An exposed β-sheet is a chemically awkward surface to bind: small hydrophobic patches lie among charged side chains, and polar groups that lose their water need new partners. The site on this target, a bacterial MaoC domain-containing protein, was such a mixture, built from strands and adjoining loops.

Target sequence: MTLWFDDLVVGRSWSSPSRTITEADVGAFAGLTGDRFPLHTSEEFAKGTPFGTRIAHGLLGLSFAHGLMWARTGELDQSVIAFLGISDWRFTAPIHFGDTLHVDYAVTARRPSSSHSDRGTVEFEVHVVNQHGTVVQHGLKSMLISKEHAA

Starting minibinder, 69 residues: GLSEEQKKRIRILIRFIEYMSEDRVKRFFEEYMRAGGPRPVFVEILKKYINKEISKEEAIEELEKLLKS

Folding the sequences together gives this model.
């Protein structure tokens, strides 16, 4: 069932399904993006860092968060017009290989478009949470969302 | 008592308050009130927090009590 702008009331919240981060995921992300920094790719290098072992890229975590928000039955597939931005995104704990992540998110603001009556901006507070309940990343995600019917 | 869905929303809110700055909590509260929706008990807890009547820790404790009621 499609979620339209008017369904995204401030305070409404969701939890995504979980996904385990694997060595293969990190390898694929390194290959796709070209970010082969040895903290993500060399266990010997990572042993010498405060992390003590390889960790996933911070941006992999952000990318997973975006994808996990859409894992819920495609409820925004027809209503999202555009992804407007990410702000105040913080990387607060490492993602280790084998961590199982989910995303908790909520509508924290919305604003009808002043120039188009059929849409508005919706802001989500997003938390990336590991298997221990630790928030490893958090921030704001803004989207342009269509109304079901124009006024 | 609270439904399981209502409890999940409170757990998410507790986590958000823990990690949000006071300014972001205030903005969320103002947007919630502008929307004109229902005023569940967590709204009063947030109001006390942004008005500096209680600390972040105290707000989290009060919200946690809602999970046990």
């Amino acid at each position: 069932m499609t979620l339209w702008f008017d369904d995204l009331v401030v305070g409404r919240s969701w939890s995504s399904p979980s996904r385990t981060i694997t060595e293969a995921d990190v390898g694929a992300f390194a290959g796709l993006t070209g970010d082969r920094f040895p903290l993500h790719t060399s266990e010997e290098f990572a042993k010498g860092t405060p992390f003590g072992t390889r960790i996933a890229h911070g941006l992999l975590g952000l990318s997973f968060a975006h994808g996990l928000m859409w894992a819920r039955t495609g409820e925004l597939d027809q209503s999202v017009i555009a992804f407007l931005g990410i702000s105040d995104w913080r990387f607060t704990a490492p993602i280790h290989f084998g961590d199982t992540l989910h995303v908790d998110y909520a509508v924290t603001a919305r604003r009808p478009s002043s120039s188009h009556s059929d849409r508005g901006t919706v802001e989500f507070e997003v938390h990336v949470v590991n298997q221990h309940g630790t928030v490893v990343q958090h921030g704001l995600k803004s989207m342009l969302i269509s109304k079901e019917h124009a006024a | 008592g609270l439904s399981e869905e209502q409890k999940k929303r409170i757990r998410i809110l507790i986590r958000f308050i823990e990690y949000m700055s006071e300014d972001r909590v205030k903005r969320f509260f103002e947007e919630y009130m502008r929307a004109g929706g229902p005023r569940p008990v967590f709204v009063e807890i947030l109001k006390k927090y942004i008005n500096k009547e209680i600390s972040k820790e105290e707000a989290i404790e009060e919200l946690e009590k809602l999970l046990k009621s």

All structures and outcomes here were predicted by modelling, and none was checked by experiment. At the start, binder helix 1 lay across target D104, H127 and V135, while helix 2 ran from target E123 and E125 toward V10. Each mutant was made from, and compared with, the working design, meaning the best one so far.

## Mutant 1

R9K + E31F underperformed the starting design in silico. Binder R9 had only grazed target S13, and binder E31 had rested against target A109. The first mutation kept a positive charge, while the second exchanged a carboxylate for an aromatic ring. The mutant could not be placed reliably, so its contacts offered no explanation.

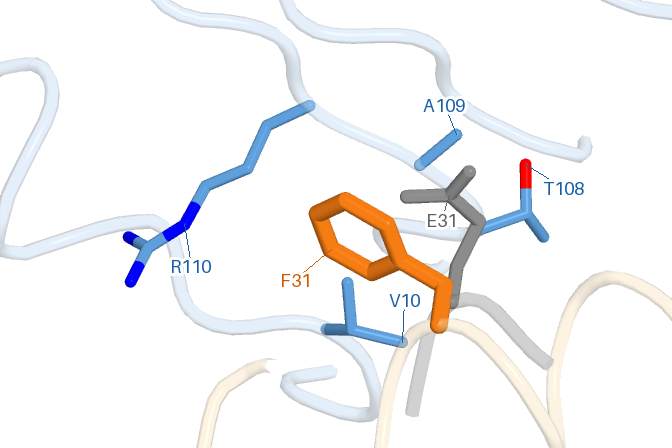
E31F near target V10, T108, A109 and R110, with the old side chain gray, the new one orange and target residues blue. In every panel, a dashed line is a polar contact in that particular model; the description keeps to bonds found in a majority of the models.

## Mutant 2

Y19F + R24Q came out behind in the prediction. Binder Y19 had leaned on target H127 and V135, and binder R24 had formed a salt bridge with target E125 while touching target L140. No dependable pose emerged. Neutral glutamine cannot keep that bridge, a plausible cost, although the missing tyrosine hydroxyl may also have mattered.

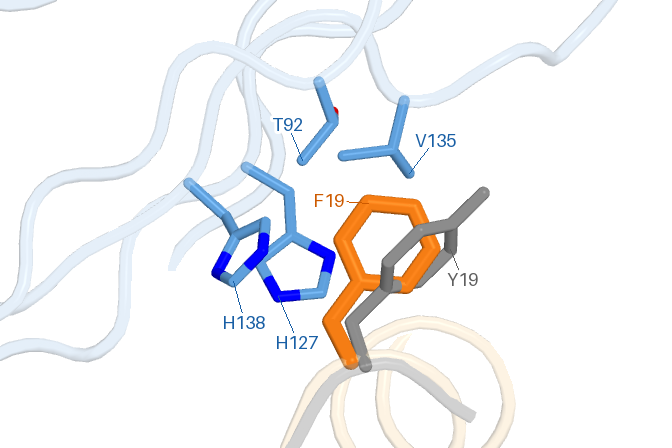
Y19F, laid onto the earlier design's pose, near target H127, V135 and H138.

## Mutant 3

The calculation disfavored F16Q + R27H and left its binding mode uncertain. Binder F16 had covered target D104, Y105, A106, E125 and H127, while binder R27 had paired with target E123. Histidine is shorter than arginine and mostly neutral, so the pairing was probably lost, just as a polar amide replaced the ring at position 16.

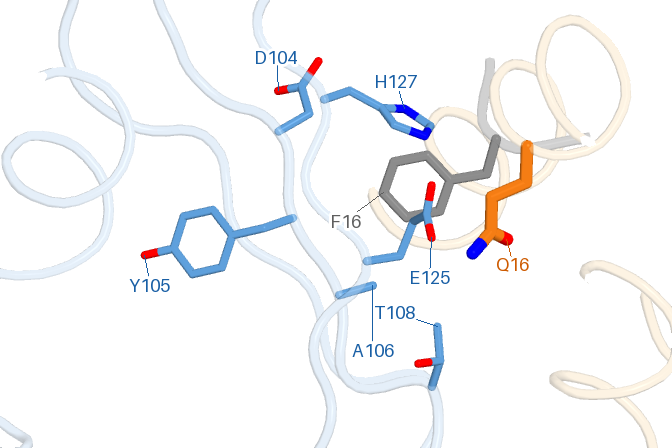
F16Q beside target D104, Y105, A106, E125 and H127.

## Mutant 4

R15L + E31D underperformed in silico, leaving the starting sequence as the working design. Binder R15 had bridged to target D104 and lain against target V129 and V135. Leucine could supply nonpolar surface but no charge, and aspartate shortened the side chain facing target A109. Without a trustworthy pose, either explanation remained conjecture.

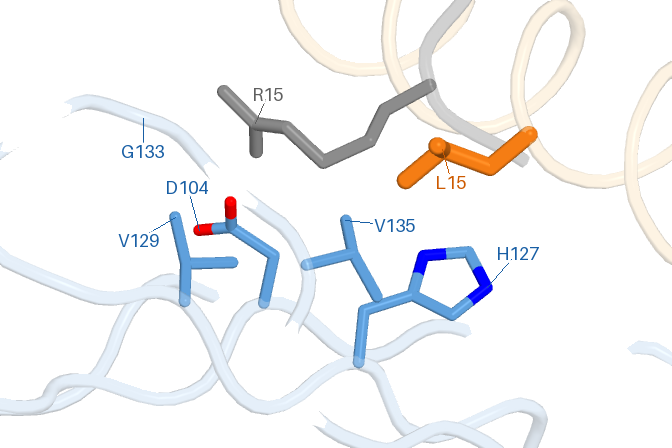
R15L near target D104, H127, V129 and V135.

## Mutant 5

R9A + Y19H came out ahead in the prediction and became the working design. Both helix 1 positions kept their partners: A9 still brushed target S13, and H19 sat against target H127 and V135. Farther away, binder R34 gained a hydrogen bond to the backbone of target R110. The local contacts did not explain the gain.

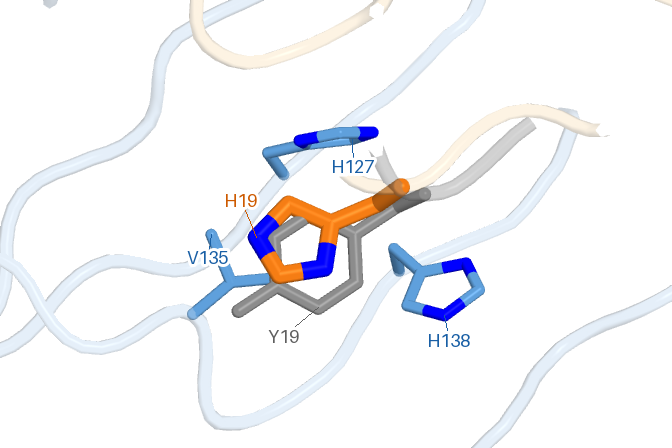
Y19H beside target H127, V135 and H138.

## Mutant 6

K8N + A35D outperformed the working design in silico, and both mutations were carried forward. Binder K8 had skimmed target S15, and N8 made similarly faint contact with target S13, W14 and S15. On helix 2, D35 kept alanine's packing against target V10, adding a hydrogen bond to that residue's backbone and a salt bridge with target R110. Binder R34 lost its backbone bond. The aspartate looked the likelier contributor, though it was never tried alone.

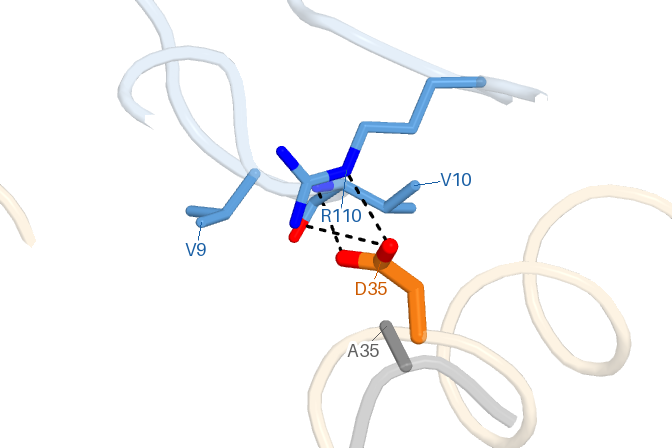
A35D beside target V9, V10 and R110.

## Mutant 7

E31N + Y32F was disfavored by the calculation. By now, binder E31 both touched target A109 and formed a salt bridge with target R111. N31 traded these for a hydrogen bond to the backbone of target T108, while binder F32 stayed on target V10 and reached G11. The bridge from binder R27 to target E123 also disappeared, suggesting that lost charge pairing outweighed the new bond.

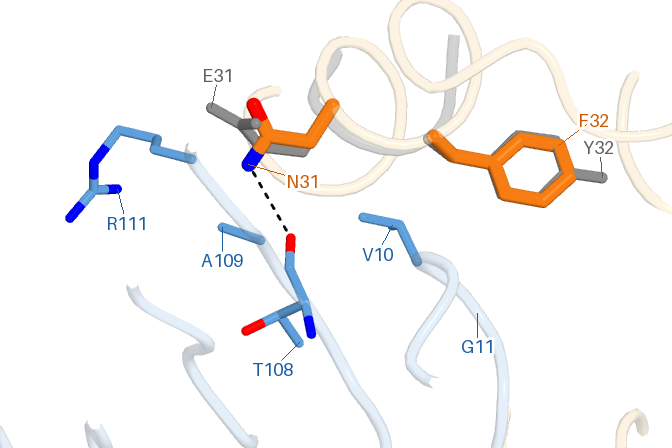
E31N + Y32F near target V10, G11, T108, A109 and R111.

## Mutant 8

F28Y + E31Q came out behind in the prediction. Binder Y28 covered target V10, G11 and T108 as phenylalanine had. Binder Q31 still met target A109 but had no salt bridge with target R111, and binder R27 again parted from target E123. Glutamine is about the size of glutamate, which pointed to charge, although the added hydroxyl could not be excluded.

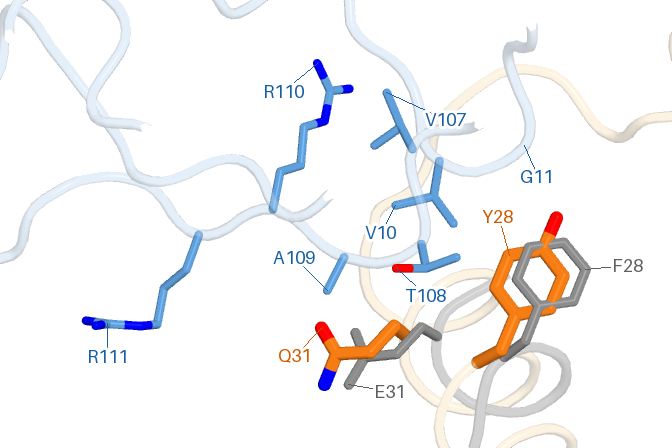
F28Y + E31Q near target V10, G11, T108, A109 and R111.

## Mutant 9

M20E + E31I underperformed by a wide margin in silico. Where binder M20 had rested against target E125, E20 put one negative charge beside another. Binder I31 contacted target V10 and A109 but gave up the bridge to target R111. Repulsion and a lost ion pair probably combined, and new contacts from binder N8 and I12 did not compensate.

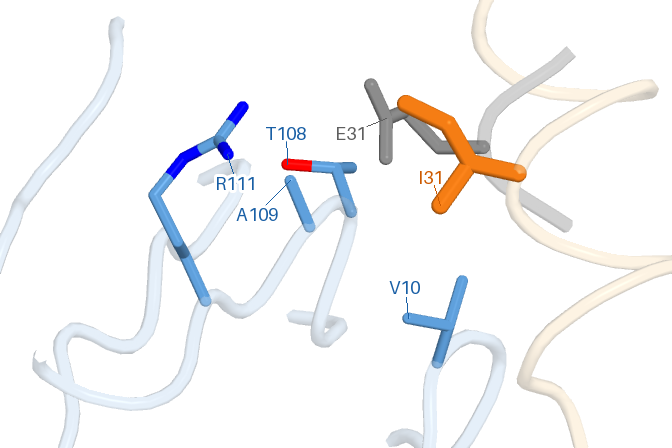
E31I beside target V10, T108, A109 and R111.

## Mutant 10

The calculation strongly disfavored R27T + E31W. Binder R27 and E31 had paired with target E123 and R111, respectively, giving helix 2 a complementary charge pattern. Neither threonine nor tryptophan can form those salt bridges, which may be why no credible placement was found.

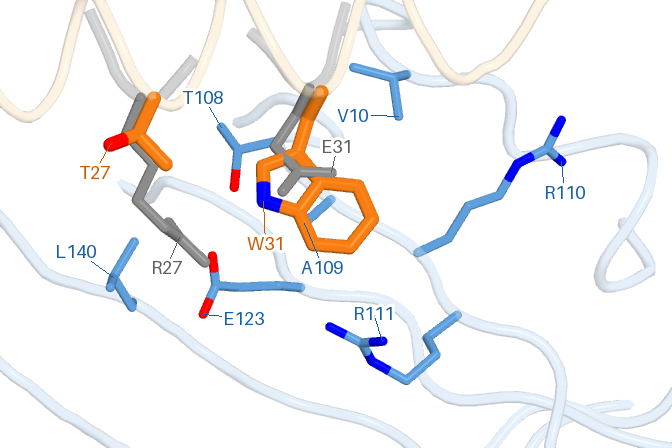
R27T + E31W near target A109, R111, E123 and L140.

## Mutant 11

F16V + E18K came out far ahead in the prediction and became the working design. Binder F16 had pressed against target T108, E125 and H127, whereas V16 only grazed the latter two. Binder position 18 had no lasting target contact before or after.

The rest of helix 1 changed partners. Binder E5 gained packing and a backbone hydrogen bond with target S13, and binder N8 bonded to the backbone of target W14. Binder I12, R15 and H19 lost contact with target S13, V129 and V135, respectively. A smaller nonpolar side chain may have let the helix settle differently on the sheet, though the charge reversal could also have contributed.

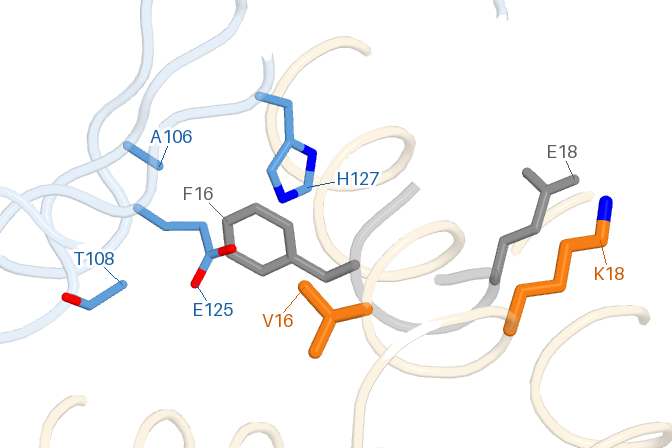
F16V + E18K shown with target A106, T108, E125 and H127.

## Mutant 12

V16F + I17V greatly underperformed the new working design in silico. The restored ring lay on target A106, E125 and H127, and binder position 17 remained without a steady partner. Binder E5 and N8 lost their hydrogen bonds to target S13, although N8 found target S15. This fitted the idea that bulk at position 16 displaced the start of helix 1.

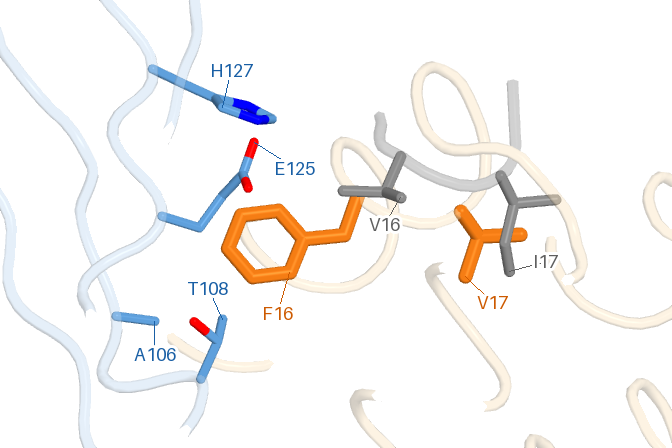
V16F + I17V shown with target A106, T108, E125 and H127.

## Mutant 13

V16F + Y32F fell far behind in the prediction. Binder F16 spread over target D104, Y105, A106, E125 and H127, while binder F32 kept tyrosine's contacts with target V10 and G11. Once more, the bonds from binder E5 and N8 to target S13 vanished. Both reversions retained K18, strengthening the case for valine, though each carried a second mutation.

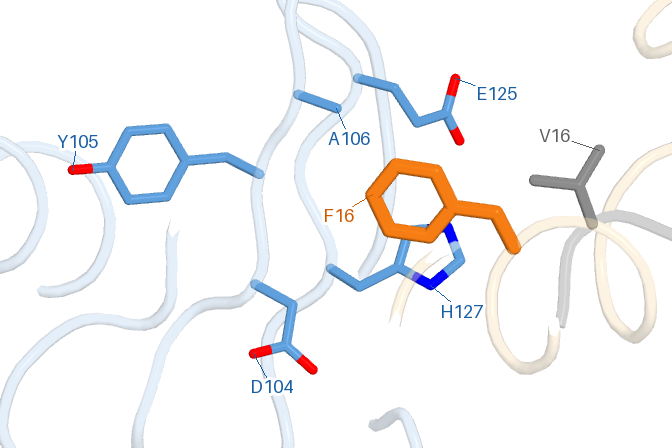
V16F beside target D104, Y105, A106, E125 and H127.

## Mutant 14

N8R + E31A was heavily disfavored by the calculation. Binder N8 had hydrogen-bonded to target S13 and the W14 backbone and touched target D104; R8 merely lay along target S13, W14 and S15. Binder A31 met target V10 and A109 but could not pair with target R111. Both positions exchanged polar interactions for packing, a likely source of the decline.

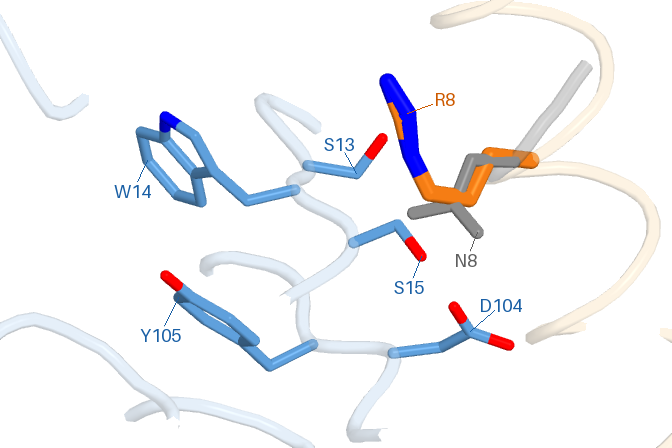
N8R near target S13, W14, S15 and D104.

## Mutant 15

Y32F + E61K underperformed in silico. Binder position 32 stayed against target V10 and G11, and position 61, on helix 4, had no persistent target contact in either form. Binder F28, however, lost its hold on target V10 and G11. The hydroxyl may have helped seat the neighboring rings, but an effect of the charge reversal remained possible.

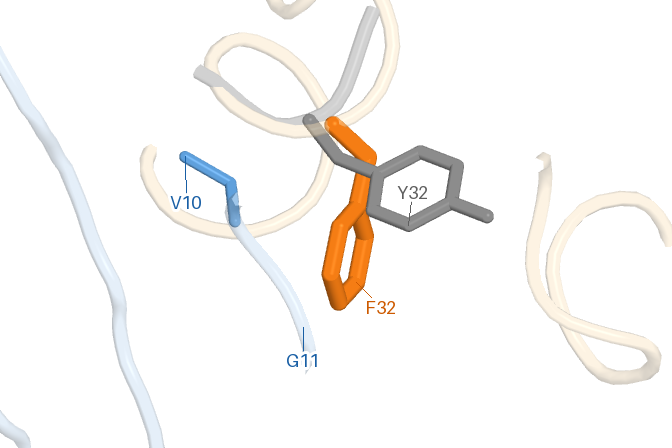
Y32F beside target V10 and G11.

## Mutant 16

E5L + F28L came out far behind in the prediction. Binder L5 kept the backbone hydrogen bond to target S13 but lost glutamate's packing against target R12 and S13. Binder L28 reached only target T108, losing V10 and G11, and binder R24 lost its hydrogen bond to target H138. Leucine appeared too small to span the patch that the ring had covered.

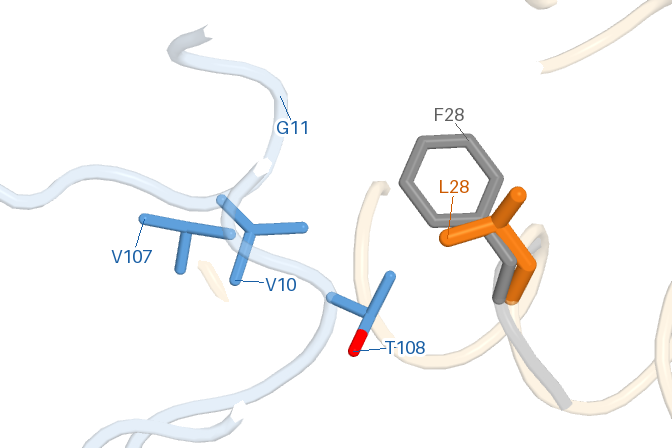
F28L near target V10, G11, V107 and T108.

## Mutant 17

The calculation sharply disfavored R15S + F28L. Serine at binder position 15 lost the salt bridge with target D104 and scarcely reached target H127 and V135, against which arginine had rested. Binder L28 again touched only target T108, and binder R24 lost its links to target D88 and H138. Either shortened side chain could have been responsible.

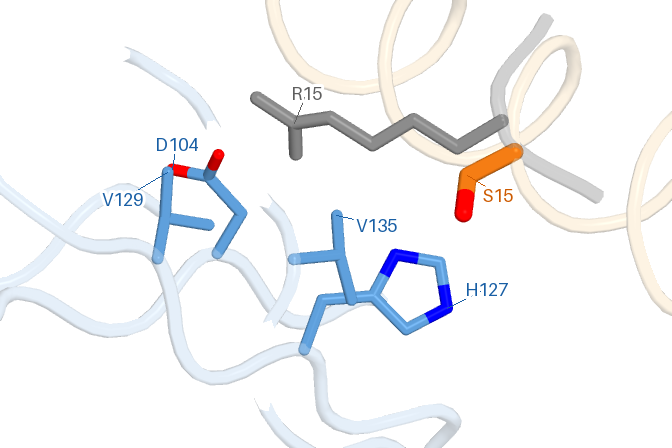
R15S near target D104, H127, V129 and V135.

## Mutant 18

N8R + E31N underperformed the working design in silico. Binder R8 lay along target S13 to S15 and bonded to the S13 backbone, but lacked asparagine's bond to target W14. Binder N31 kept target A109 and replaced the bridge to target R111 with a bond to the T108 backbone. These substitute hydrogen bonds may explain why the setback was smaller than for N8R + E31A.

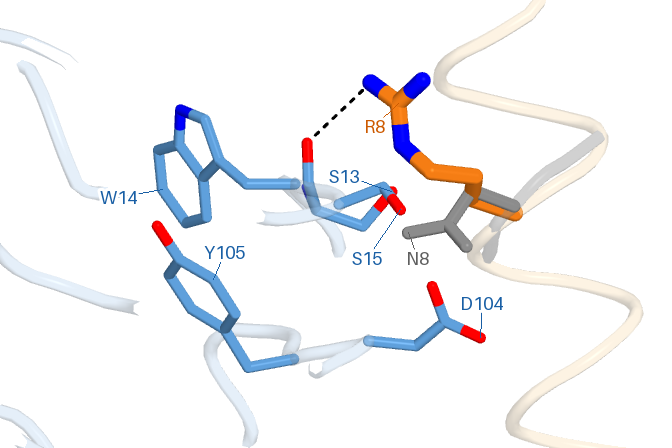
N8R beside target S13, W14, S15, D104 and Y105.

## Mutant 19

R24I + E31D finished far behind in the prediction. Binder R24 had formed salt bridges with target D88 and E125 and a hydrogen bond with target H138, none of which an isoleucine side chain can make. Aspartate kept the charge at binder position 31 but offered less reach toward target R111. The modelled complex was too uncertain to confirm either reading.

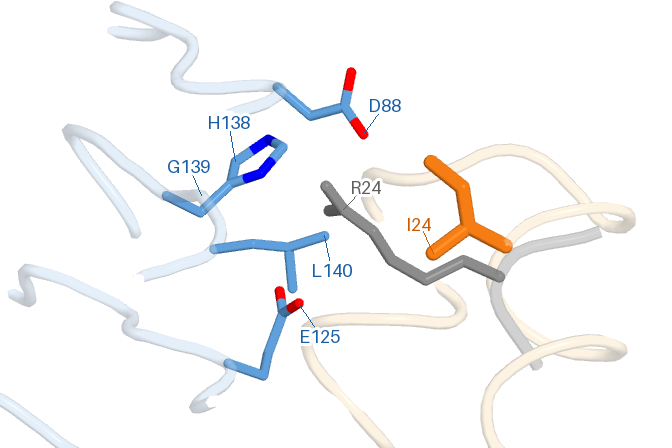
R24I near target D88, E125, H138 and L140.

## What the predictions favored

The best design was mutant 11, which carried K8N + R9A + F16V + E18K + Y19H + A35D. It far outperformed the start in silico, and its interface was predicted with confidence.

Final sequence: GLSEEQKNAIRILIRVIKHMSEDRVKRFFEEYMRDGGPRPVFVEILKKYINKEISKEEAIEELEKLLKS

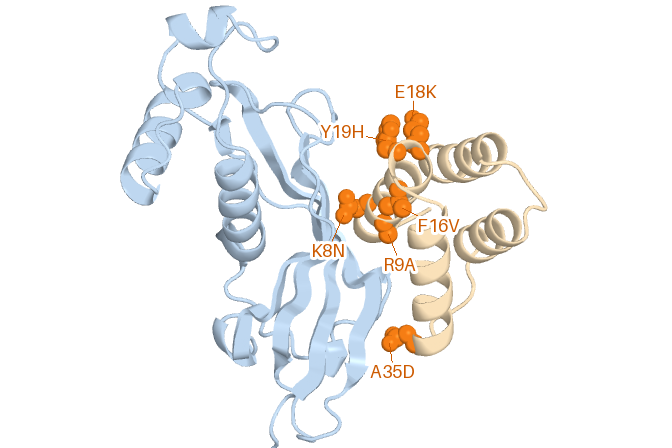
The final complex, with the target pale blue, the binder pale orange and side chains that differ from the start as orange spheres.

Because mutations came in pairs, the preferences at single positions were inferences. On binder helix 1, the predictions favored hydrogen bonds to the target strand at S13 and W14, made by a compact amide at N8 and the backbone at E5 and A9. Nonpolar I12 and M20 rested on the sheet around target H127, and the long, positive R15 paired with target D104. At position 16, designs with valine were preferred to those with phenylalanine, despite the ring's broader contact.

On binder helix 2, they favored matched charges: R24 with target D88 and E125, R27 with target E123, E31 with target R111, and D35 with target R110. Aromatic F28 and Y32 covered target V10 and G11. Binder R34 remained close to the like-charged target R111 and was never varied.

The predictions argued against designs that removed these salt bridges, replaced binder E31 even with aspartate or glutamine, put an acid at position 20 or arginine at position 8, exchanged F28 for leucine or Y32 for phenylalanine, or returned a bulky ring to position 16.